The target was a DUF2693 domain-containing protein from Dysgonomonas.

Target sequence: MAQILAKKVQKISWTDTIRGMKAGQTLYCTLKERLSVASRLSDYKKRHPEVEFSDWREIEPDKYAITCKKNCNDE

Starting nanobody (VHH), numbered sequentially along the chain: EVKLVESGGGLVQPGGSLRLSCAASGSLASILVAGWYRQTPGKQRDLVADIDSAGGTYYGDSVKGRFTISRDNTKNTVYLQMNSLKPEDTAVYYCYGQDYDDEEYWGQGTQVTVSS

This is the structural model for those sequences.
Amino acid sequence: MAQILAKKVQKISWTDTIRGMKAGQTLYCTLKERLSVASRLSDYKKRHPEVEFSDWREIEPDKYAITCKKNCNDE
Amino acid sequence: EVKLVESGGGLVQPGGSLRLSCAASGSLASILVAGWYRQTPGKQRDLVADIDSAGGTYYGDSVKGRFTISRDNTKNTVYLQMNSLKPEDTAVYYCYGQDYDDEEYWGQGTQVTVSS
Repeated sequence: MAQILAKKVQKISWTDTIRGMKAGQTLYCTLKERLSVASRLSDYKKRHPEVEFSDWREIEPDKYAITCKKNCNDE
Repeated sequence: EVKLVESGGGLVQPGGSLRLSCAASGSLASILVAGWYRQTPGKQRDLVADIDSAGGTYYGDSVKGRFTISRDNTKNTVYLQMNSLKPEDTAVYYCYGQDYDDEEYWGQGTQVTVSS
């Protein structure tokens, strides 16, 4: 039971990943993951209007990148 | 407003090495992400490597372990060290940059030819 739950529990969430990004750092994901990341990022930007992220880049088939320009969490 | 100029291309034998340089007009510190793409005739540009302003790097699968990207903001230059070159690496190599306003910049390209 606990091992099955730990396996499903995580995984750092996309919101936690976004919150932890420092200026200049890049997040990479697949097209499938991009939908979730974009949704979490949209919500994050609403709560933190001062953050800035780049436009998405397709760097290879099914691989996407977005880079943090400015984030409110320096930690 | 940023211009990217590549140099260091040329003809080299298989197994050889080349170092490409990409000089940025203006400050490289204004470039959020810099990188290298390559293109052969009749194909789309393929990512070779990129480097973000935090120093994080990404490499295309076909060059991992052979190529190293770096950036030197004091010289306003991005480098691509290419080792163990193969005929398959023959292409025009383009320097790429994305600035903090999401403007994308491409160099004019430098030819790398790996042939005996």

All structures and binding effects described here were predicted computationally, and none was measured.

Trial 1 changed the binder's leucine 32 to asparagine, aspartate 52 to glutamate, tyrosine 100 to phenylalanine and aspartate 102 to asparagine. Predicted binding was far weaker, and the starting design was kept. Originally, Leu32 in CDR1 had rested against target Thr67 and Lys69, and Asp52 in CDR2 had hydrogen-bonded to target Thr26. In CDR3, Tyr100 had packed against target Lys69, with which Asp102 formed a salt bridge. The variant could not be placed reliably on the target, and no single substitution could be blamed.

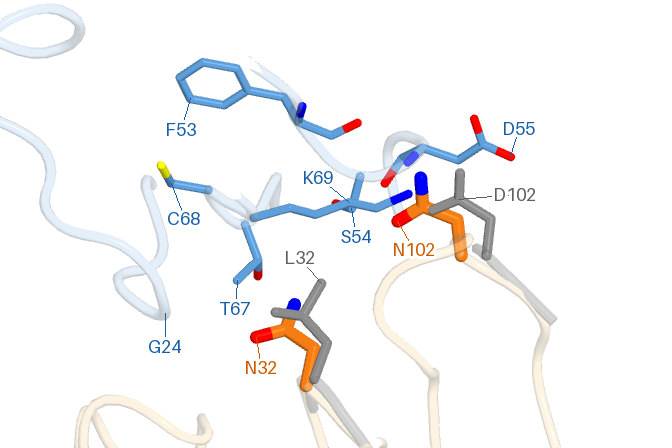
Aspartate 102 to asparagine and leucine 32 to asparagine are overlaid on the earlier pose, with old side chains gray, new ones orange and target residues, including Asp55, Thr67 and Lys69, blue. Throughout, dashed lines are the polar contacts of just the one model drawn; a bond that most other predictions lack is treated as absent in the text.

Trial 2 changed aspartate 50 to phenylalanine and alanine 54 to glutamine in CDR2, and aspartate 101 to tyrosine and aspartate 102 to arginine in CDR3. Computed binding went down sharply, and the set was discarded. Binder Asp50 and Asp102 had formed salt bridges with target Arg57 and Lys69, respectively. Ala54 had lain against target Gly24 and Gln25, while Asp101 only grazed Lys69. Removing so much negative charge near basic residues may have contributed, but no dependable pose remained to examine.

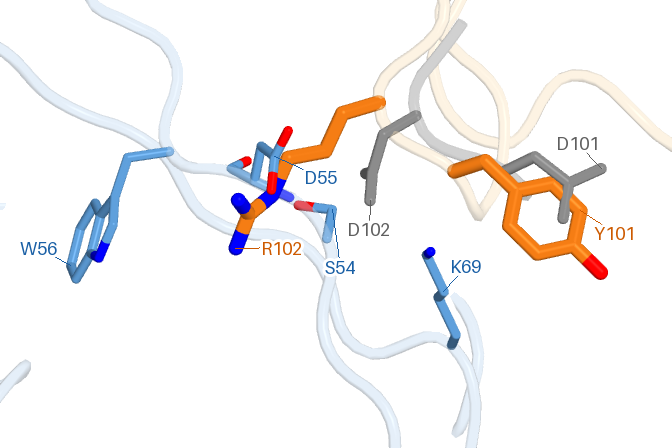
Aspartate 102 to arginine and aspartate 101 to tyrosine are overlaid on the earlier pose near target Ser54, Asp55, Trp56 and Lys69.

Trial 3 changed serine 53 to alanine in CDR2. The substitution was expected to enhance affinity, and the variant became the best design so far. Ser53 had only brushed target Gly24, whereas Ala53 formed a backbone-to-backbone hydrogen bond with it. Because that bond involved no side chain, alanine probably acted indirectly, by letting the loop settle against the target strand.

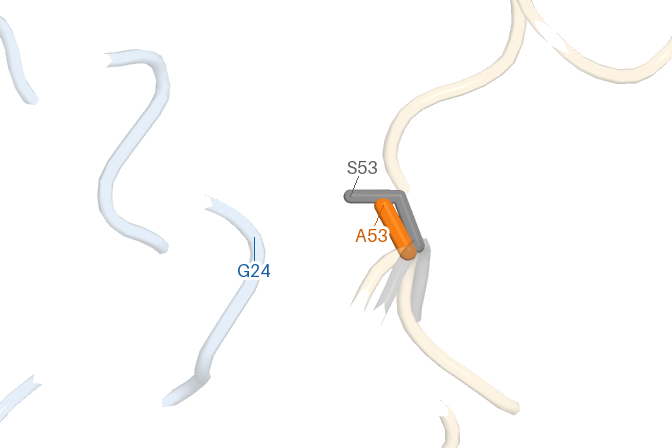
Serine 53 to alanine is shown beside target Gly24.

Trial 4 changed aspartate 50 to leucine in CDR2. Predicted binding was stronger, and Leu50 was carried forward with Ala53. Asp50 had hydrogen-bonded to target Tyr28 and paired with target Arg57; leucine instead packed against target Ile59. Elsewhere on the binder, framework Tyr37 gained a hydrogen bond to the Ile59 backbone, and Glu104 gained packing and a salt bridge with Arg57, while Val33 lost its contact with that arginine. A nonpolar neighbor for Ile59, together with these adjustments, apparently outweighed the lost polar interactions.

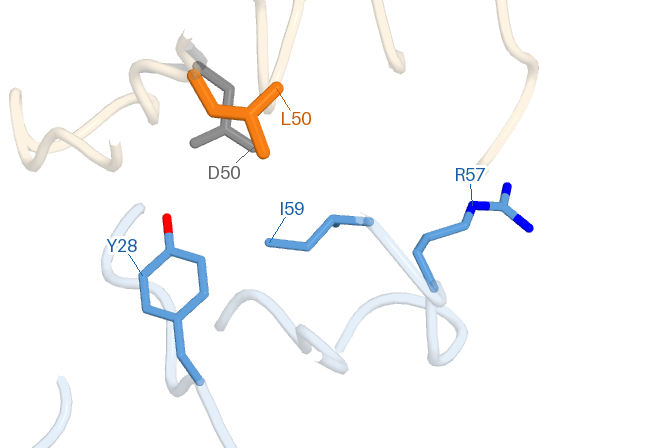
Aspartate 50 to leucine is shown with target Tyr28, Arg57 and Ile59.

Trial 5 changed glutamate 104 to serine in CDR3. Computed binding was essentially unchanged, and the best design so far kept its glutamate. Serine gave up the packing and salt bridge with target Arg57 and made no stable contact of its own. The newly acquired ion pair therefore seemed to add little, as can happen when the cost of removing water from the charges offsets their attraction.

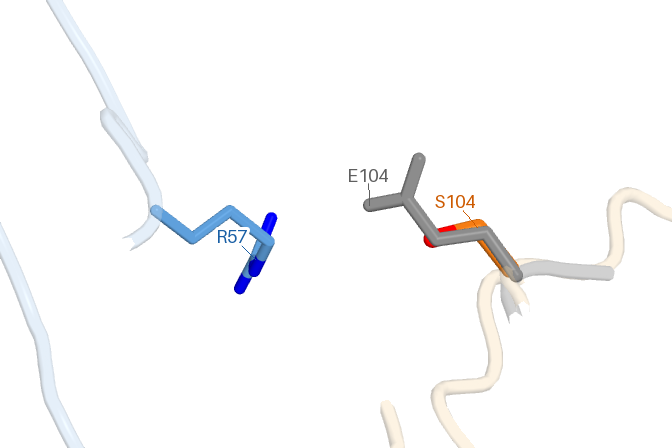
Glutamate 104 to serine is shown beside target Arg57.

Trial 6 changed aspartate 102 to glutamine in CDR3. This was expected to hurt binding and was not adopted. Asp102 had sat close to the like charge of target Asp55 while forming a salt bridge with target Lys69. Glutamine removed that repulsion and added a hydrogen bond to Asp55, but the salt bridge disappeared, as did the packing of binder Val33 against target Thr67. The attraction to Lys69 may have been worth more than the relief near Asp55.

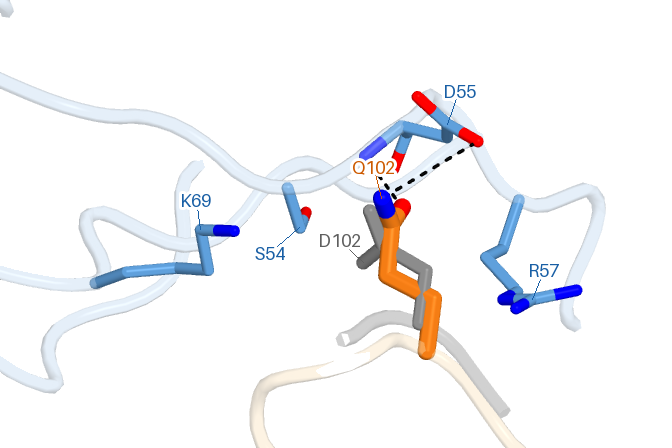
Aspartate 102 to glutamine is shown with target Ser54, Asp55, Arg57 and Lys69.

Trial 7 changed leucine 32 to glutamine in CDR1. By the model, the variant was less likely to bind, so leucine stayed. Leu32 had packed against target Thr67 and Lys69, whereas glutamine only skimmed those residues and target Ser54. Binder Val33 and Glu104 also lost their packing against Thr67 and Arg57, respectively. The threonine methyl group and the hydrocarbon stem of lysine probably suited a nonpolar partner better than an amide.

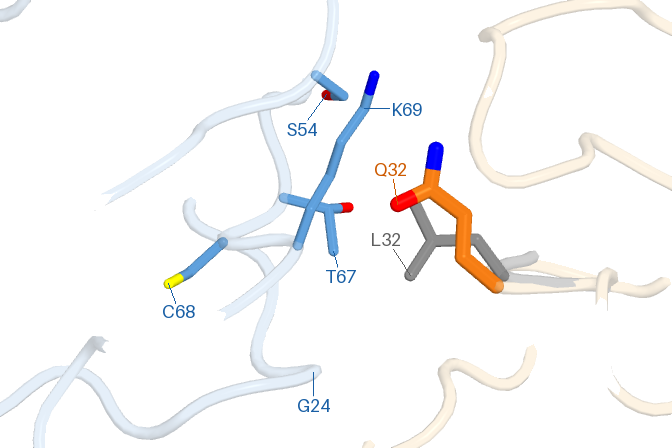
Leucine 32 to glutamine is shown near target Ser54, Thr67 and Lys69.

Trial 8 changed aspartate 52 to tyrosine in CDR2. The substitution was expected to reduce affinity greatly and was rejected. Asp52 had fitted against target Gly24 and Gln25 and hydrogen-bonded to both the backbone and side chain of target Thr26. With tyrosine, no reliable complex emerged. A phenol ring presumably could not reproduce the bonding geometry of a short carboxylate against this strand.

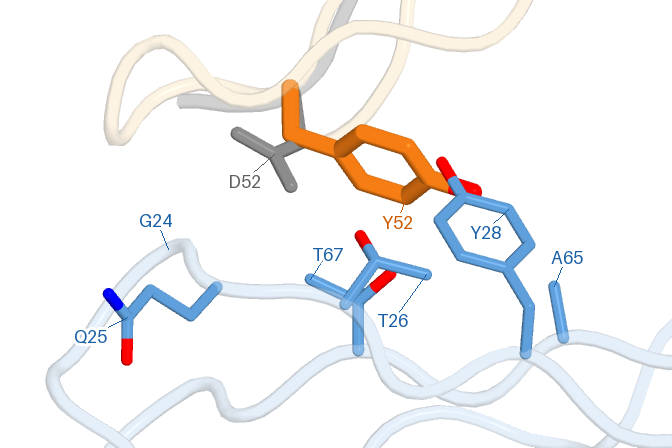
Aspartate 52 to tyrosine is overlaid on the earlier pose near target Gly24, Gln25, Thr26 and Tyr28.

Trial 9 changed alanine 54 to leucine in CDR2. Computed binding went down, and alanine was retained. Leucine preserved the packing against target Gly24 and Gln25 and also reached target Lys22, while binder Asp52 gained packing against target Thr26. However, the backbone hydrogen bond that Ala54 had made with Gly24 was lost. A close main-chain approach seemed to matter more here than additional side-chain contact.

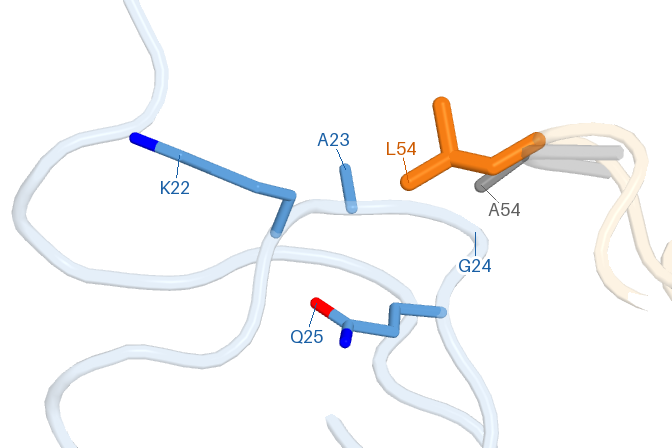
Alanine 54 to leucine is shown with target Lys22, Ala23, Gly24 and Gln25.

Trial 10 changed tyrosine 100 to arginine in CDR3. Predicted binding was much weaker, leaving the best design so far unaltered. The backbone hydrogen bond to target Lys69 survived, but the packing against that lysine did not, and binder Val33 lost its contact with target Thr67. A likely explanation was that an aromatic surface for the lysine to lie on had been exchanged for a repelling positive charge.

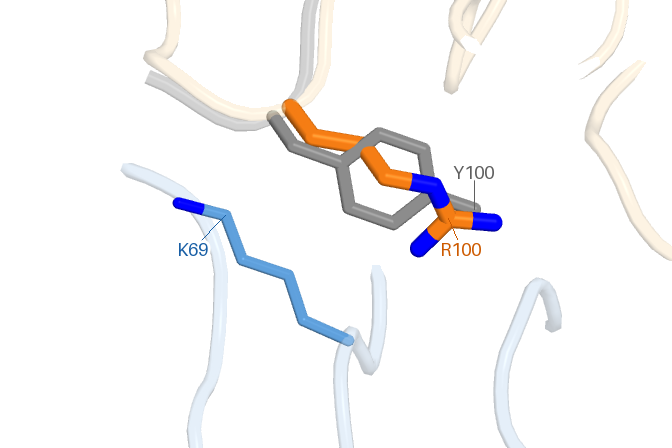
Tyrosine 100 to arginine is shown beside target Lys69.

Trial 11 changed serine 30 to arginine and isoleucine 31 to leucine in CDR1, and glutamine 98 to tyrosine and glutamate 104 to serine in CDR3. The combination was expected to help binding, and all four substitutions were carried forward. Gln98 had made only glancing contact with target Ser54, Asp55 and Arg57, whereas Tyr98 packed against Ser54 and Arg57. Binder positions 30 and 31 had no lasting contact before or after.

The interactions of Glu104 with Arg57 were lost, along with the packing of binder Val33 against target Thr67 and of binder Asp102 against target Ser54. Aromatic rings often pack well against arginine, which made Tyr98 a plausible contributor, but its introduction was not tested alone.

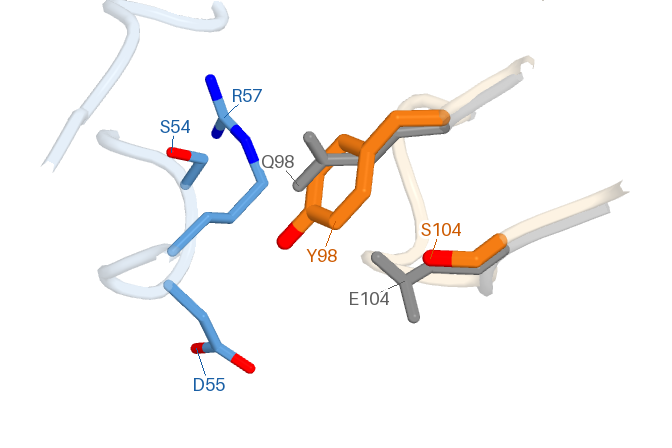
Glutamine 98 to tyrosine and glutamate 104 to serine are shown with target Ser54, Asp55 and Arg57.

Trial 12 changed alanine 54 to valine in CDR2, and tyrosine 96 to aspartate, tyrosine 98 to glutamate and tyrosine 100 to tryptophan in CDR3. The model rated this variant far less likely to bind, and it was dropped. Binder Ala54 had bonded to the backbone of target Gly24, Tyr98 and Tyr100 had packed against target Arg57 and Lys69, respectively, and Tyr96 had lightly touched Arg57. With several sites altered at once and no trustworthy pose, the cause remained unresolved.

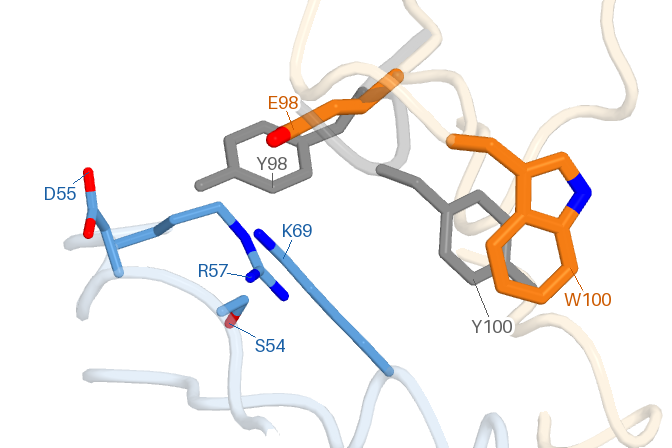
Tyrosine 98 to glutamate and tyrosine 100 to tryptophan are overlaid on the earlier pose near target Ser54, Asp55, Arg57 and Lys69.

Trial 13 changed aspartate 52 to threonine in CDR2. Computed binding fell steeply, and aspartate was kept. Where Asp52 had hydrogen-bonded to target Thr26, the threonine variant yielded no convincing bound arrangement. Threonine is small and polar, so excess bulk could not explain every loss at this position. The site more probably depended on the particular shape and hydrogen-bond acceptors of aspartate.

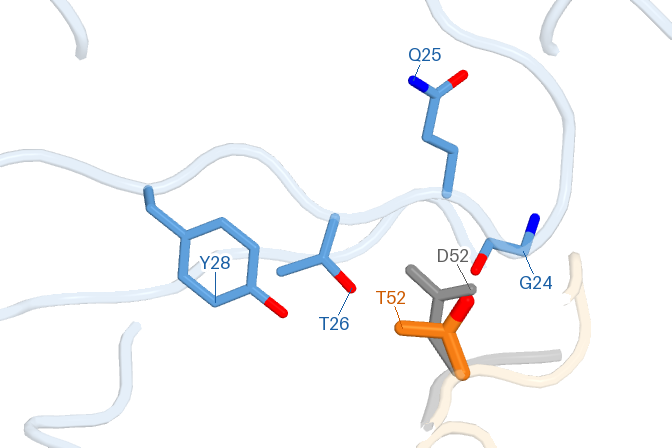
Aspartate 52 to threonine is overlaid on the earlier pose with target Gly24, Gln25, Thr26 and Tyr28.

Trial 14 changed aspartate 52 to phenylalanine in CDR2, and tyrosine 96 to histidine, aspartate 101 to glutamate and aspartate 102 to asparagine in CDR3. The set was expected to reduce affinity severely and was not retained. It removed the carboxylates that had engaged target Thr26 and Lys69, whereas binder Tyr96 and Asp101 had been marginal contacts. The variant could not be positioned with confidence. Given trials 8 and 13, losing Asp52 may have been sufficient, although the other substitutions could have contributed.

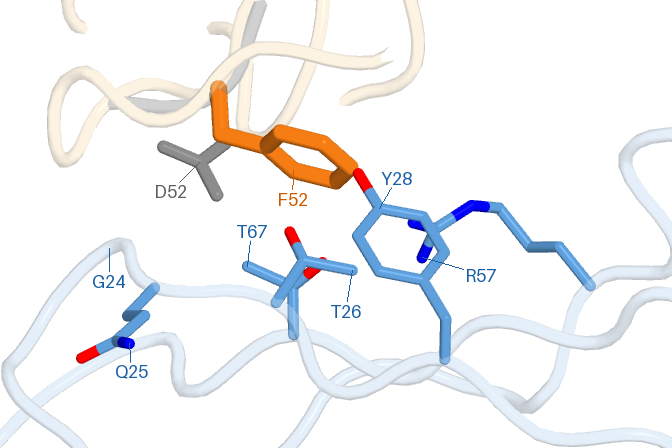
Aspartate 52 to phenylalanine is overlaid on the earlier pose near target Gly24, Gln25, Thr26 and Tyr28.

Trial 15 changed tyrosine 58 to glutamate in CDR2. Predicted binding was about the same, and the best design so far kept tyrosine. Tyr58 had packed against target Tyr28, Ile59 and Lys63 and hydrogen-bonded to target Glu60. Glutamate still lay against Tyr28 and Lys63 and added a salt bridge to the lysine. It lost the Ile59 and Glu60 contacts, and binder Asp52 no longer packed against target Gly24. The gains and losses appeared to cancel.

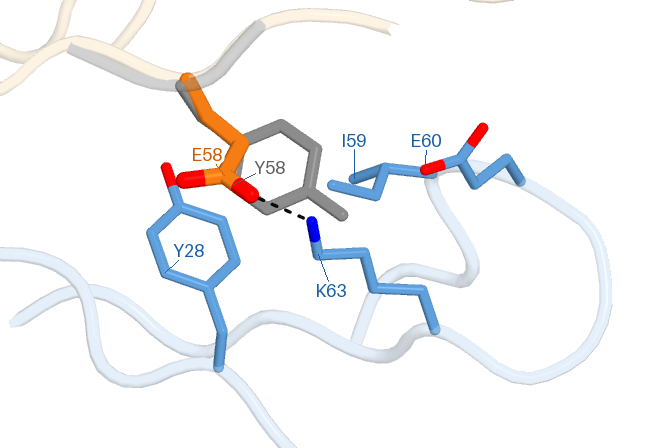
Tyrosine 58 to glutamate is shown with target Tyr28, Ile59, Glu60 and Lys63.

Trial 16 changed tyrosine 98 to lysine in CDR3. This was expected to hurt binding badly, and tyrosine stayed. Packing against target Ser54 and Arg57 gave way to only faint contact with Arg57. Binder Asp52 also lost its packing against target Gly24, although that had been tolerated in trial 15. The likelier causes were the missing ring and a positive charge placed near the target's arginine.

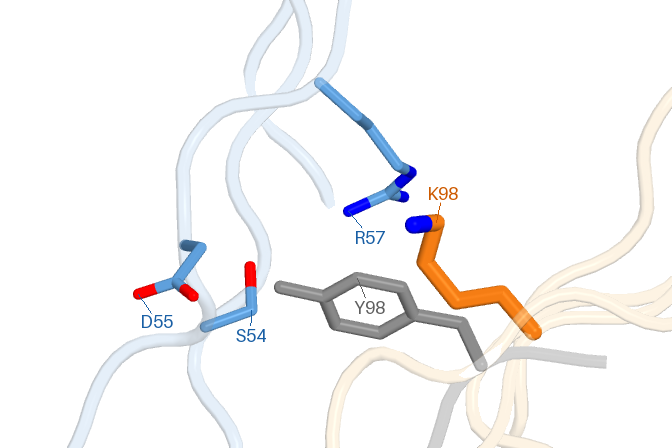
Tyrosine 98 to lysine is shown with target Ser54, Asp55 and Arg57.

Trial 17 changed tyrosine 98 to arginine. Predicted binding was far weaker, and the substitution was rejected. Tyr98 had rested against target Ser54 and Arg57, but the arginine variant had no well-defined placement from which to read contacts. The result was consistent with that for lysine, suggesting that this patch accepted a neutral aromatic ring much more readily than a flexible cation.

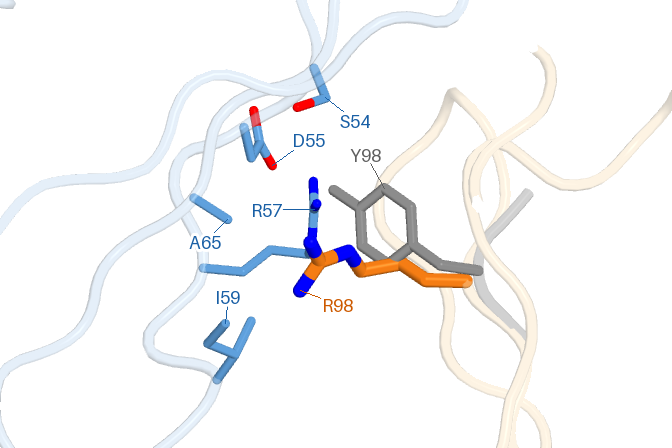
Tyrosine 98 to arginine is overlaid on the earlier pose near target Ser54, Asp55, Arg57 and Ile59.

The best design overall came from trial 11 and differed from the start by Arg30, Leu31, Leu50, Ala53, Tyr98 and Ser104. Its interface was modelled with confidence, and its predicted binding was far stronger than that of the starting nanobody.

Final sequence: EVKLVESGGGLVQPGGSLRLSCAASGSLARLLVAGWYRQTPGKQRDLVALIDAAGGTYYGDSVKGRFTISRDNTKNTVYLQMNSLKPEDTAVYYCYGYDYDDESYWGQGTQVTVSS

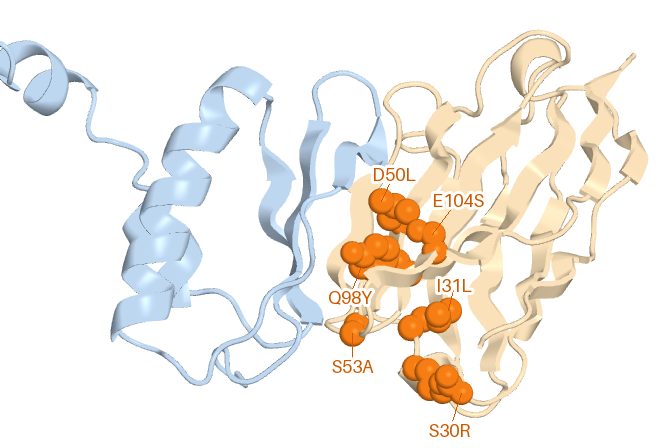
The whole final complex is shown with the target pale blue, the binder pale orange and the side chains that differ from the start as orange spheres.

Taken together, the predictions favored a CDR2 held close to the target strand from Gly24 to Thr26, with aspartate at binder position 52 and alanines at 53 and 54 making backbone hydrogen bonds. Target Ile59 was best served by leucine at binder position 50, supported by framework Tyr37 and Leu47, which were never varied. Around target Lys69, the preferred binder residues were nonpolar Leu32, aromatic Tyr100 and acidic Asp102, while target Ser54 and Arg57 were best matched by aromatic Tyr98. Binder position 58 accepted tyrosine or glutamate, and position 104 did not need its salt bridge.

The predictions argued most strongly against replacing the binder's Asp52 or putting a positive charge at its positions 98 or 100, which faced basic target residues. They also disfavored a polar amide at position 32, a bulkier side chain at 54 and loss of the negative charge at 102.